# Antibody Fv variants against an archaeal FeoA-like protein

The target was an archaeal ferrous iron transporter FeoA-like domain-containing protein.

Target sequence: MTPLAFTREGRLVRVVEVRGGRGLTRRLAEVGFTPGSTLRVVSSSRGPVVVELCYSSASRCSSCGSCWRLALSFGLAMKVMVEEVESVERT

Starting Fv, numbered sequentially along each chain: VH: QVQLVQSGSEVKKPGASVTVSCKASGYTFEIYAMHWVRQAPGQGLEWIGWIIPVNGMTNYGQKFEDRVSMTRETSISTAYMELRSLRSDDTAVYYCLTKLYPRGKLLEYWGQGTLVTVSS VL: DIQMTQSPSTLSASVGDRVTITCRASQTVNKFLAWYQQKPGKAPNILIYKASNLENGVPARFSGGGSGTEFTLTISGLQPDDFATYYCQQDLKDPWTFGQGTKVEIK

In silico complex, binder last:
Amino acid sequence: MTPLAFTREGRLVRVVEVRGGRGLTRRLAEVGFTPGSTLRVVSSSRGPVVVELCYSSASRCSSCGSCWRLALSFGLAMKVMVEEVESVERT
Amino acid sequence: QVQLVQSGSEVKKPGASVTVSCKASGYTFEIYAMHWVRQAPGQGLEWIGWIIPVNGMTNYGQKFEDRVSMTRETSISTAYMELRSLRSDDTAVYYCLTKLYPRGKLLEYWGQGTLVTVSS
Amino acid sequence: DIQMTQSPSTLSASVGDRVTITCRASQTVNKFLAWYQQKPGKAPNILIYKASNLENGVPARFSGGGSGTEFTLTISGLQPDDFATYYCQQDLKDPWTFGQGTKVEIK
């Protein structure tokens, strides 16, 4: 697992844990950074890390109506630990 | 020690509702999703949905969407699943479970199960 | 929904046997597949997560393999405690879906 801040654009990741104090951990959980949540990294190359969030599998994020985009500073993105969902086999 | 303790068995008539509770201890209840699954006698497992306790957000299986409500009371670390308009084929053992990821390794915890029997 | 199909439905084996249970998904689940063991009257216990990772406390005779749509659970050197029902489960997408189960019985 690695910090979200090091995840490349377009990658699909699953949140493993949030590192920080209880207050930060709670506030990030309230907006969707909970263990098991799936994210798509939209932008990470300039300034903040922008992600798409859904509380379930991200494959339905753009169609489910419960997904939203959030911007995290690099410092906050360093505290969100993720694991990559391996690339789907080319079909 | 992480523990999920569920409410006791229930006998209900068709058309009634049931609420199963799941009291959590040993971890930070509000930040981990609580999942509910069921198992009809002699059958396999069926996912019902999840709730995120900190904000109350839920996702329900389509089969249950019109009949299930998941809630929680964070002050007592307890999740609730209500199933309405019960039918005989809702007879099952209902389980709560949560997934924790200490240092990136999965630990999964299940409640002991709650038998709900629906009969006339 | 992603349908999970296990084979065989029932398996008769002896202590010491090597047994293999297969799980097939109707579409790719990448490596997001778990294996569970269940004994009568008890909640399921997770054995394997992410296709091949052993859960804490699971004996080394259990192993998982596969990715995408085809997965296996292998028990090398079956023990008396291993006679149970086994389920595969995907958690890539909601709803979670389970295989129909494989009962491993004493021959």

All structures and changes in binding were computed, not measured.

## CDR-H2 and CDR-L1

The first mutant, VH I52T, replaced an isoleucine that lay against target T34 and Y55. According to the model, it likely had no effect on binding, and the starting design remained the incumbent. Threonine only grazed T34, suggesting that the lost packing contributed little.

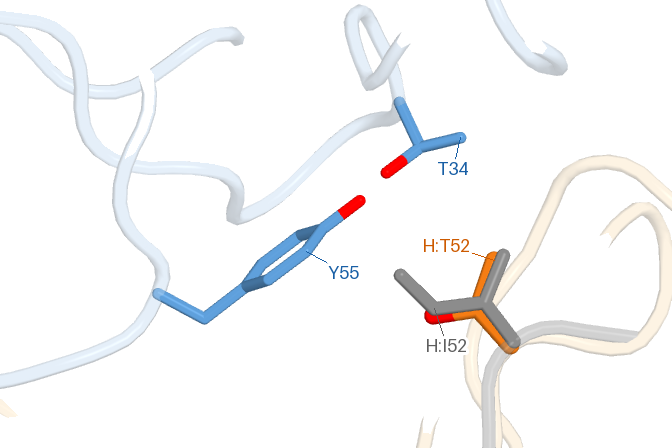
VH I52T with target T34 and Y55, showing the old side chain in gray, the new in orange and target residues in blue. Each close-up shows one of several predicted models, with close polar atoms joined by dashes; some don't hold up in repeat predictions, and the text doesn't count them.

VL N30Y replaced an asparagine that scarcely reached target V85 and E86. The predicted consequence for complex formation was a gain, and this mutant became the incumbent. Tyrosine rested on target E86 and V88, its ring probably covering surface beyond the reach of asparagine.

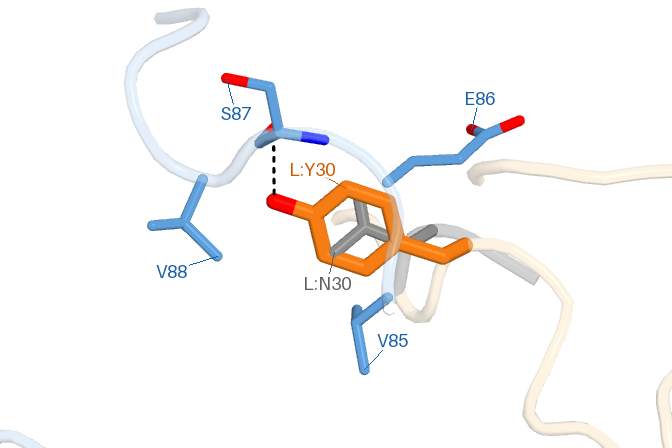
VL N30Y with target V85, E86 and V88.

VL Y30M exchanged that ring, which met target E86 and V88, for a flexible chain. Here the mutation lowered predicted binding. Methionine settled on target V85 instead, apparently a poor substitute for a broad aromatic face.

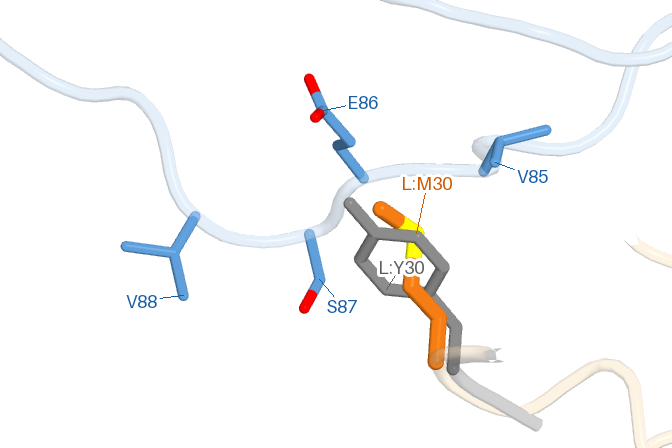
VL Y30M with target V85, E86 and V88.

## CDR-H1 and the light-chain loops

VH I31V + VL F32K altered an isoleucine touching target T25 and A29 and a phenylalanine touching target R14 and V85. Applied to the incumbent, the pair strongly disfavored predicted binding. No reliable complex emerged. A lysine beside target R14 may have been repelled, but neither mutation was tested alone.

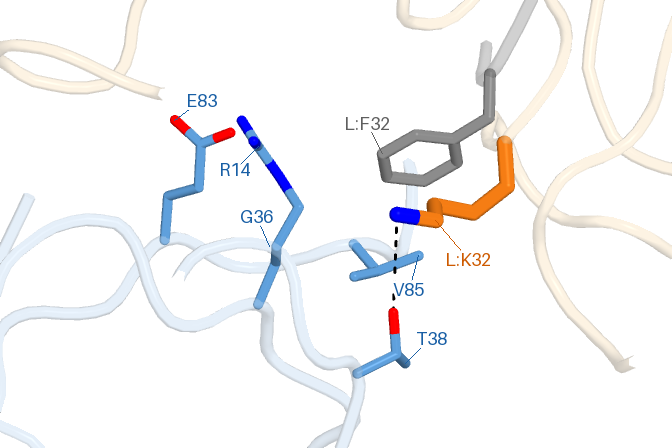
VL F32K with target R14, E83 and V85.

VL L92Y enlarged a leucine that had no consistent contact with the target. The mutant was predicted to bind less tightly than the incumbent. Tyrosine merely brushed target L12 and S57, so the added bulk gained little, though these contacts did not explain the loss.

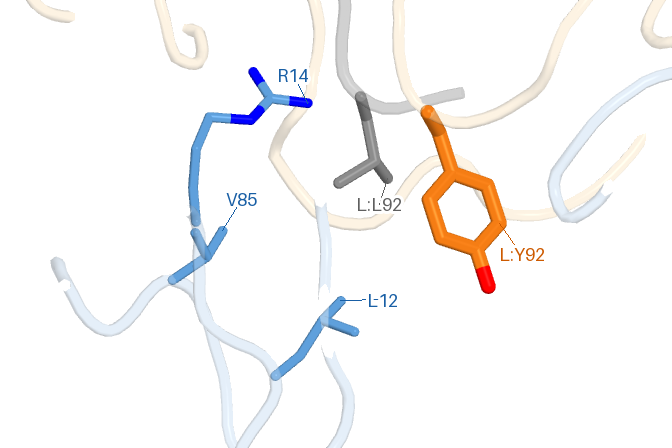
VL L92Y with target L12, R14 and V85.

VH E30R + VH Y32H changed a glutamate salt-bridged to target R26 and a tyrosine lying on target P35. By the model's account, the pair likely diminished binding severely. The Fv could not be placed with confidence. Facing one arginine with another and shrinking the ring on the proline were both plausible causes.

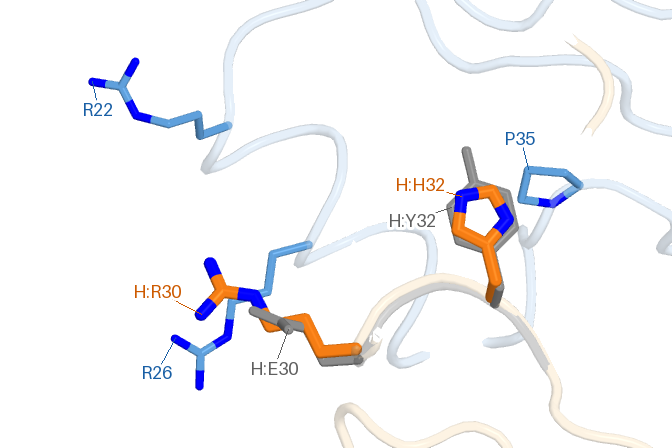
VH E30R + VH Y32H with target R22, R26 and P35.

VL D94Y removed an aspartate that touched and hydrogen-bonded to target S56. The computed effect on complex formation was negligible, and the incumbent stayed. Tyrosine found no lasting partner, so the S56 contact seemed dispensable in this background.

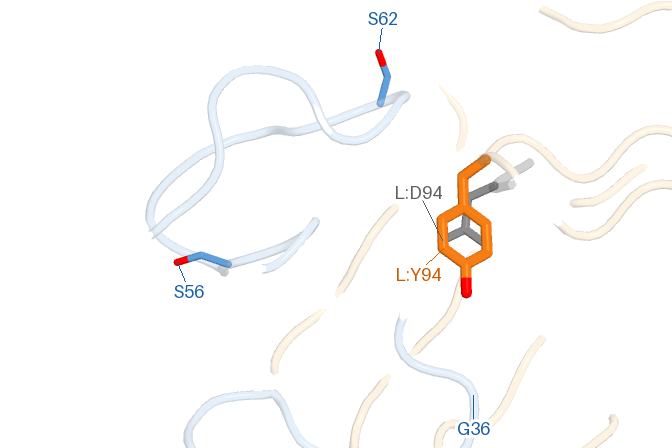
VL D94Y with target S56 and S62.

VL L92F + VL D94L replaced both the unengaged leucine and the aspartate on target S56. Here predicted binding fell. VL F92 reached target L12, but VL L94 only skimmed target Y55, S56 and S57, and VH N55 lost its packing against target E30. The new hydrophobic contact apparently did not repay the polar bond and packing given up.

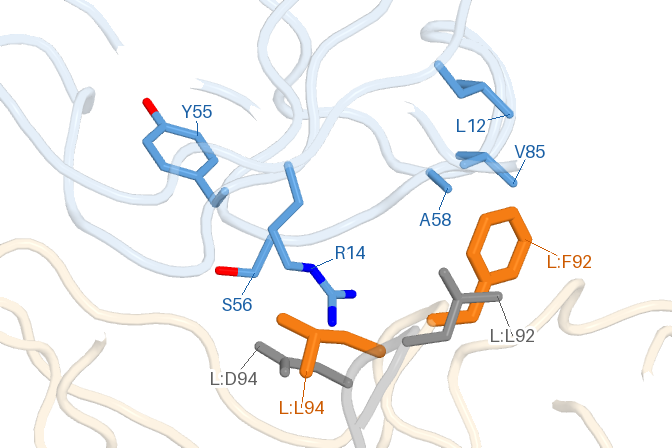
VL L92F + VL D94L with target L12, Y55 and S56.

## The target helix and the surface around R14

VH V54Y + VL D91Y replaced a valine nestled against target R26, A29 and E30 and an aspartate that held target R14 through a salt bridge and a backbone hydrogen bond. In the model, the pair heavily disfavored binding. No dependable binding mode remained. Crowding at the helix, loss of the charge pair, or both could have been responsible.

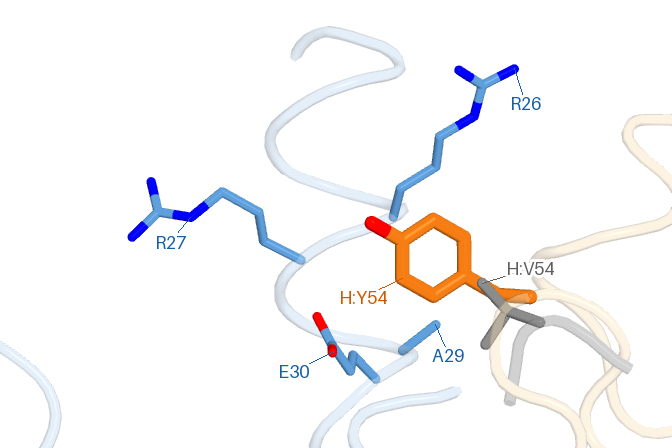
VH V54Y with target R26, A29 and E30.

VH I31F enlarged the isoleucine beside target T25 and A29. The mutant was predicted to bind more tightly than the incumbent and took its place. Phenylalanine lay against target R22, T25 and R26. Aromatic rings pack well against arginine side chains, which probably made this stretch of helix receptive.

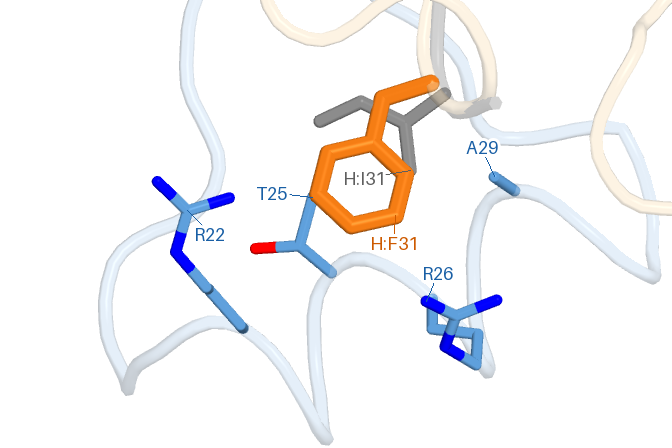
VH I31F with target R22, T25, R26 and A29.

VH Y101I removed a CDR-H3 ring that spanned target R14, V16, P35 and G36. The model indicated that this likely weakened binding. Isoleucine retained only P35. New contacts appeared elsewhere, including backbone hydrogen bonds from VH R103 to target E17 and VL L92 to target R14, but they apparently could not replace the ring's coverage.

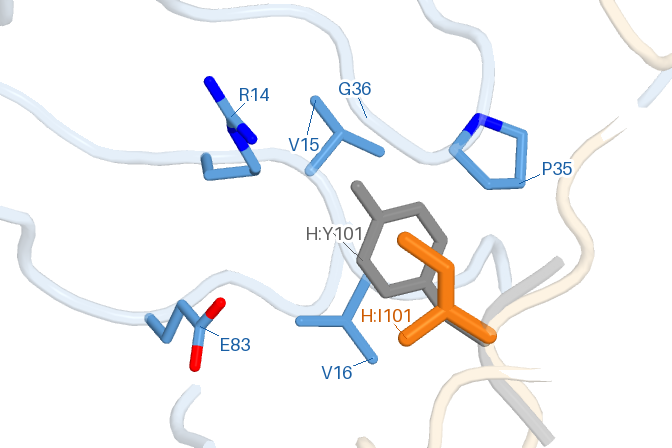
VH Y101I with target R14, V16, P35 and G36.

VH N55K + VL F32Y changed an asparagine hydrogen-bonded to the backbone of target E30 and the phenylalanine on target R14 and V85. The predicted result was a gain in binding, and both mutations entered the incumbent. VH K55 lost the hydrogen bond but still lay against target E30. VL Y32 kept the ring's contacts and added packing and a hydrogen bond with target E83.

Nearby, VL K31 bonded to the backbone of target E84 and VL L92 formed a backbone hydrogen bond with target R14. VH M57 reached target G32, while VH Y101 left target V16. The added hydroxyl offered an attractive explanation, but the credit could not be divided between the mutations.

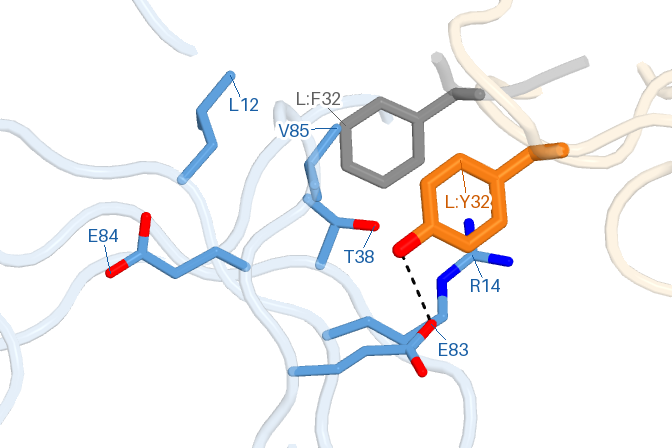
VL F32Y with target R14, E83, E84 and V85.

VH F31L + VL K93L replaced the ring on target R22, T25 and R26 and a lysine resting on target Y55. Here the mutations reduced computed binding. VH L31 no longer reached R22, and VL L93 made no stable contact. VL K31 and VL L92 also lost their new hydrogen bonds, suggesting that both chains had loosened their hold.

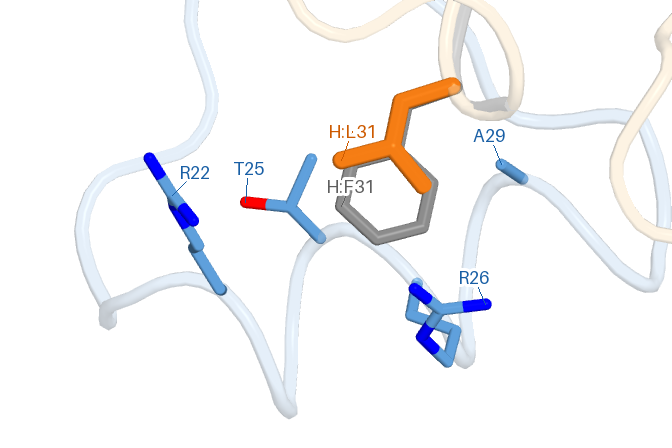
VH F31L with target R22, T25 and R26.

VL Y32D removed the tyrosine that covered target R14, E83 and V85 and hydrogen-bonded to E83. Applied to the incumbent, it sharply disfavored predicted binding. Aspartate formed a salt bridge with target R14 and still touched V85, but the E83 contacts vanished, as did the hydrogen bonds of VL K31 and VL L92. A charge pair was apparently no substitute for the ring, particularly with the acidic target E83 nearby.

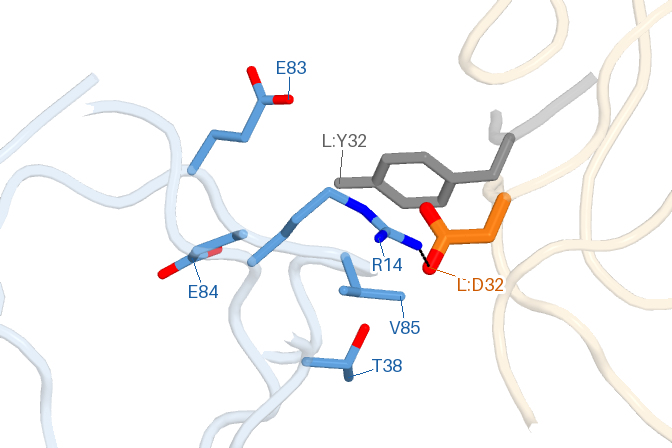
VL Y32D with target R14, E83 and V85.

VH F31L + VH N59Y altered the ring on target R22, T25 and R26 together with an asparagine hydrogen-bonded to target S57. The modelled complex was less tight than the incumbent's. Leucine again missed R22, VH Y59 found no steady partner, and VL L92 and VL D94 lost contact with target Y55. Both mutants carrying VH F31L thus pointed toward a preference for phenylalanine, although neither isolated it.

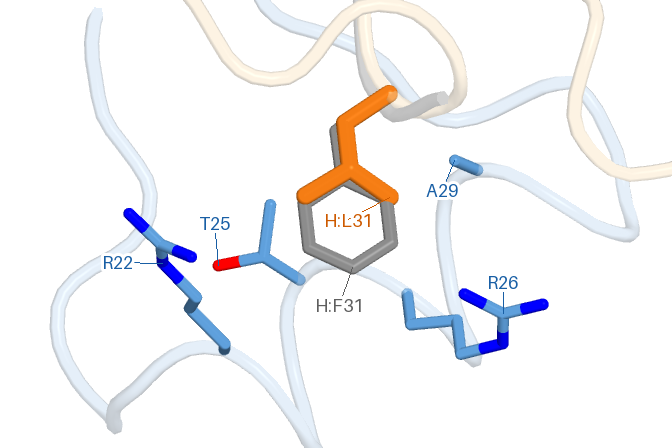
VH F31L with target R22, T25, R26 and A29.

## CDR-L3, CDR-H2 and the target's Y55 loop

VL D91N + VL L92F changed the aspartate salt-bridged to target R14 and the leucine on target Y55, both of which also made backbone hydrogen bonds with R14. From the model's results, the pair likely diminished binding. The backbone bonds survived and VL F92 added target L12, but VL N91 offered R14 a neutral hydrogen bond in place of the salt bridge. The missing charge was a plausible cause, though every mutant with a ring at VL 92 had also fared worse.

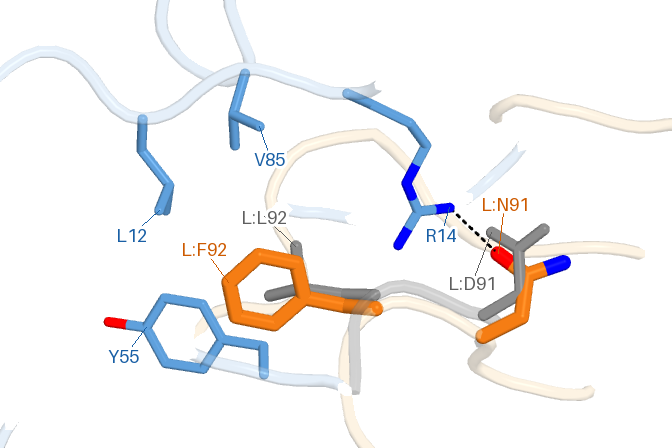
VL D91N + VL L92F with target L12, R14 and Y55.

VL D94S replaced an aspartate whose backbone now hydrogen-bonded to that of target Y55. The predicted consequence for binding was a large loss. Serine only grazed target Y55, S56 and S57, while VL L92 left Y55 and VL K31 lost its bond to target E84. Serine has the same backbone groups, so the loop may have shifted. Because tyrosine had been tolerated earlier, the position may have grown sensitive only as the interface changed.

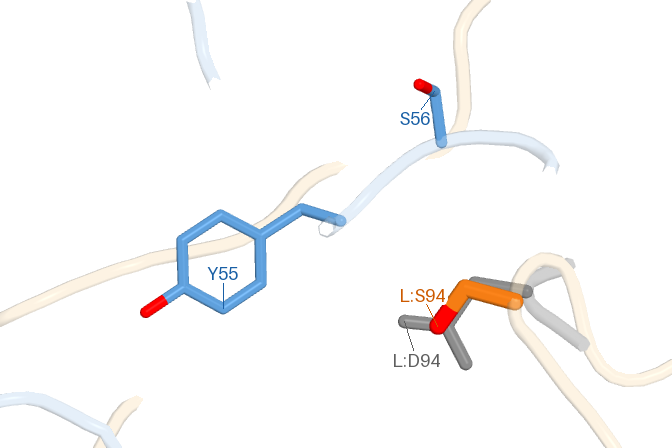
VL D94S with target Y55 and S56.

VH M57K put a charge in place of a methionine lying on target V31 and G32. Here modelled binding decreased. Lysine moved to target Y55, VL L92 and VL K93 lost contact with that residue, and VL K31 lost its bond to target E84. The nonpolar V31 patch probably suited methionine better.

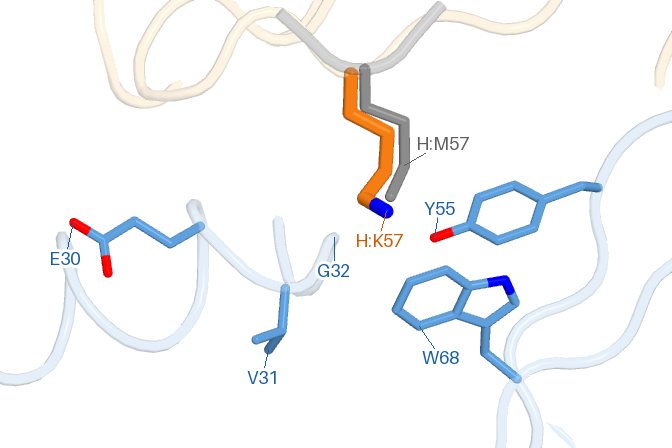
VH M57K with target V31, G32 and Y55.

## What the target favors

The best design carried VH I31F + VH N55K + VL N30Y + VL F32Y. It had a confidently modelled interface and was predicted to bind far better than the starting Fv.

Final sequence: VH: QVQLVQSGSEVKKPGASVTVSCKASGYTFEFYAMHWVRQAPGQGLEWIGWIIPVKGMTNYGQKFEDRVSMTRETSISTAYMELRSLRSDDTAVYYCLTKLYPRGKLLEYWGQGTLVTVSS VL: DIQMTQSPSTLSASVGDRVTITCRASQTVYKYLAWYQQKPGKAPNILIYKASNLENGVPARFSGGGSGTEFTLTISGLQPDDFATYYCQQDLKDPWTFGQGTKVEIK

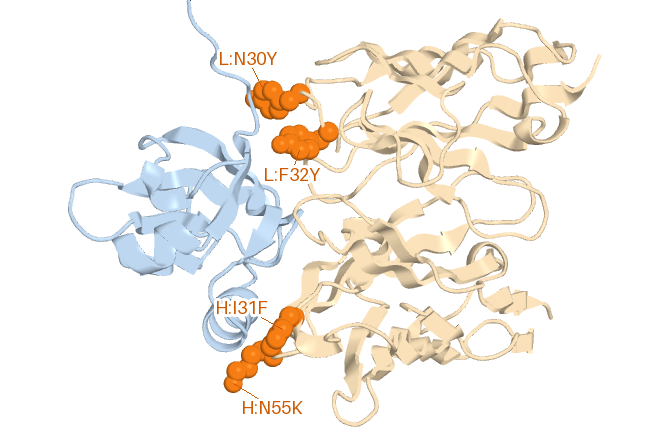
The final complex, with the target in pale blue, the binder in pale orange and the mutated side chains as orange spheres.

The predictions favored aromatic side chains at four positions: VH 31 against target R22, T25 and R26; VH 101 over target P35 and G36; VL 30 beside target V85 and E86; and VL 32 across target R14, E83 and V85. They also favored methionine at VH 57 on target V31 and G32, and keeping aspartate at VL 94 beside target Y55.

Evidence from paired mutations was less direct. It supported an acid at VL 91 for target R14, a hydroxyl on the VL 32 ring for target E83, and retention of VH E30, VH Y32 and the compact VH V54. VH 52 tolerated a smaller residue.

Aromatic bulk was not favored everywhere: rings at VL 92 appeared only in mutants with weaker predicted binding. The predictions argued most clearly against exchanging a well-seated ring for an aliphatic or charged side chain, placing a charge at VL 32 or VH 57, and introducing serine at VL 94.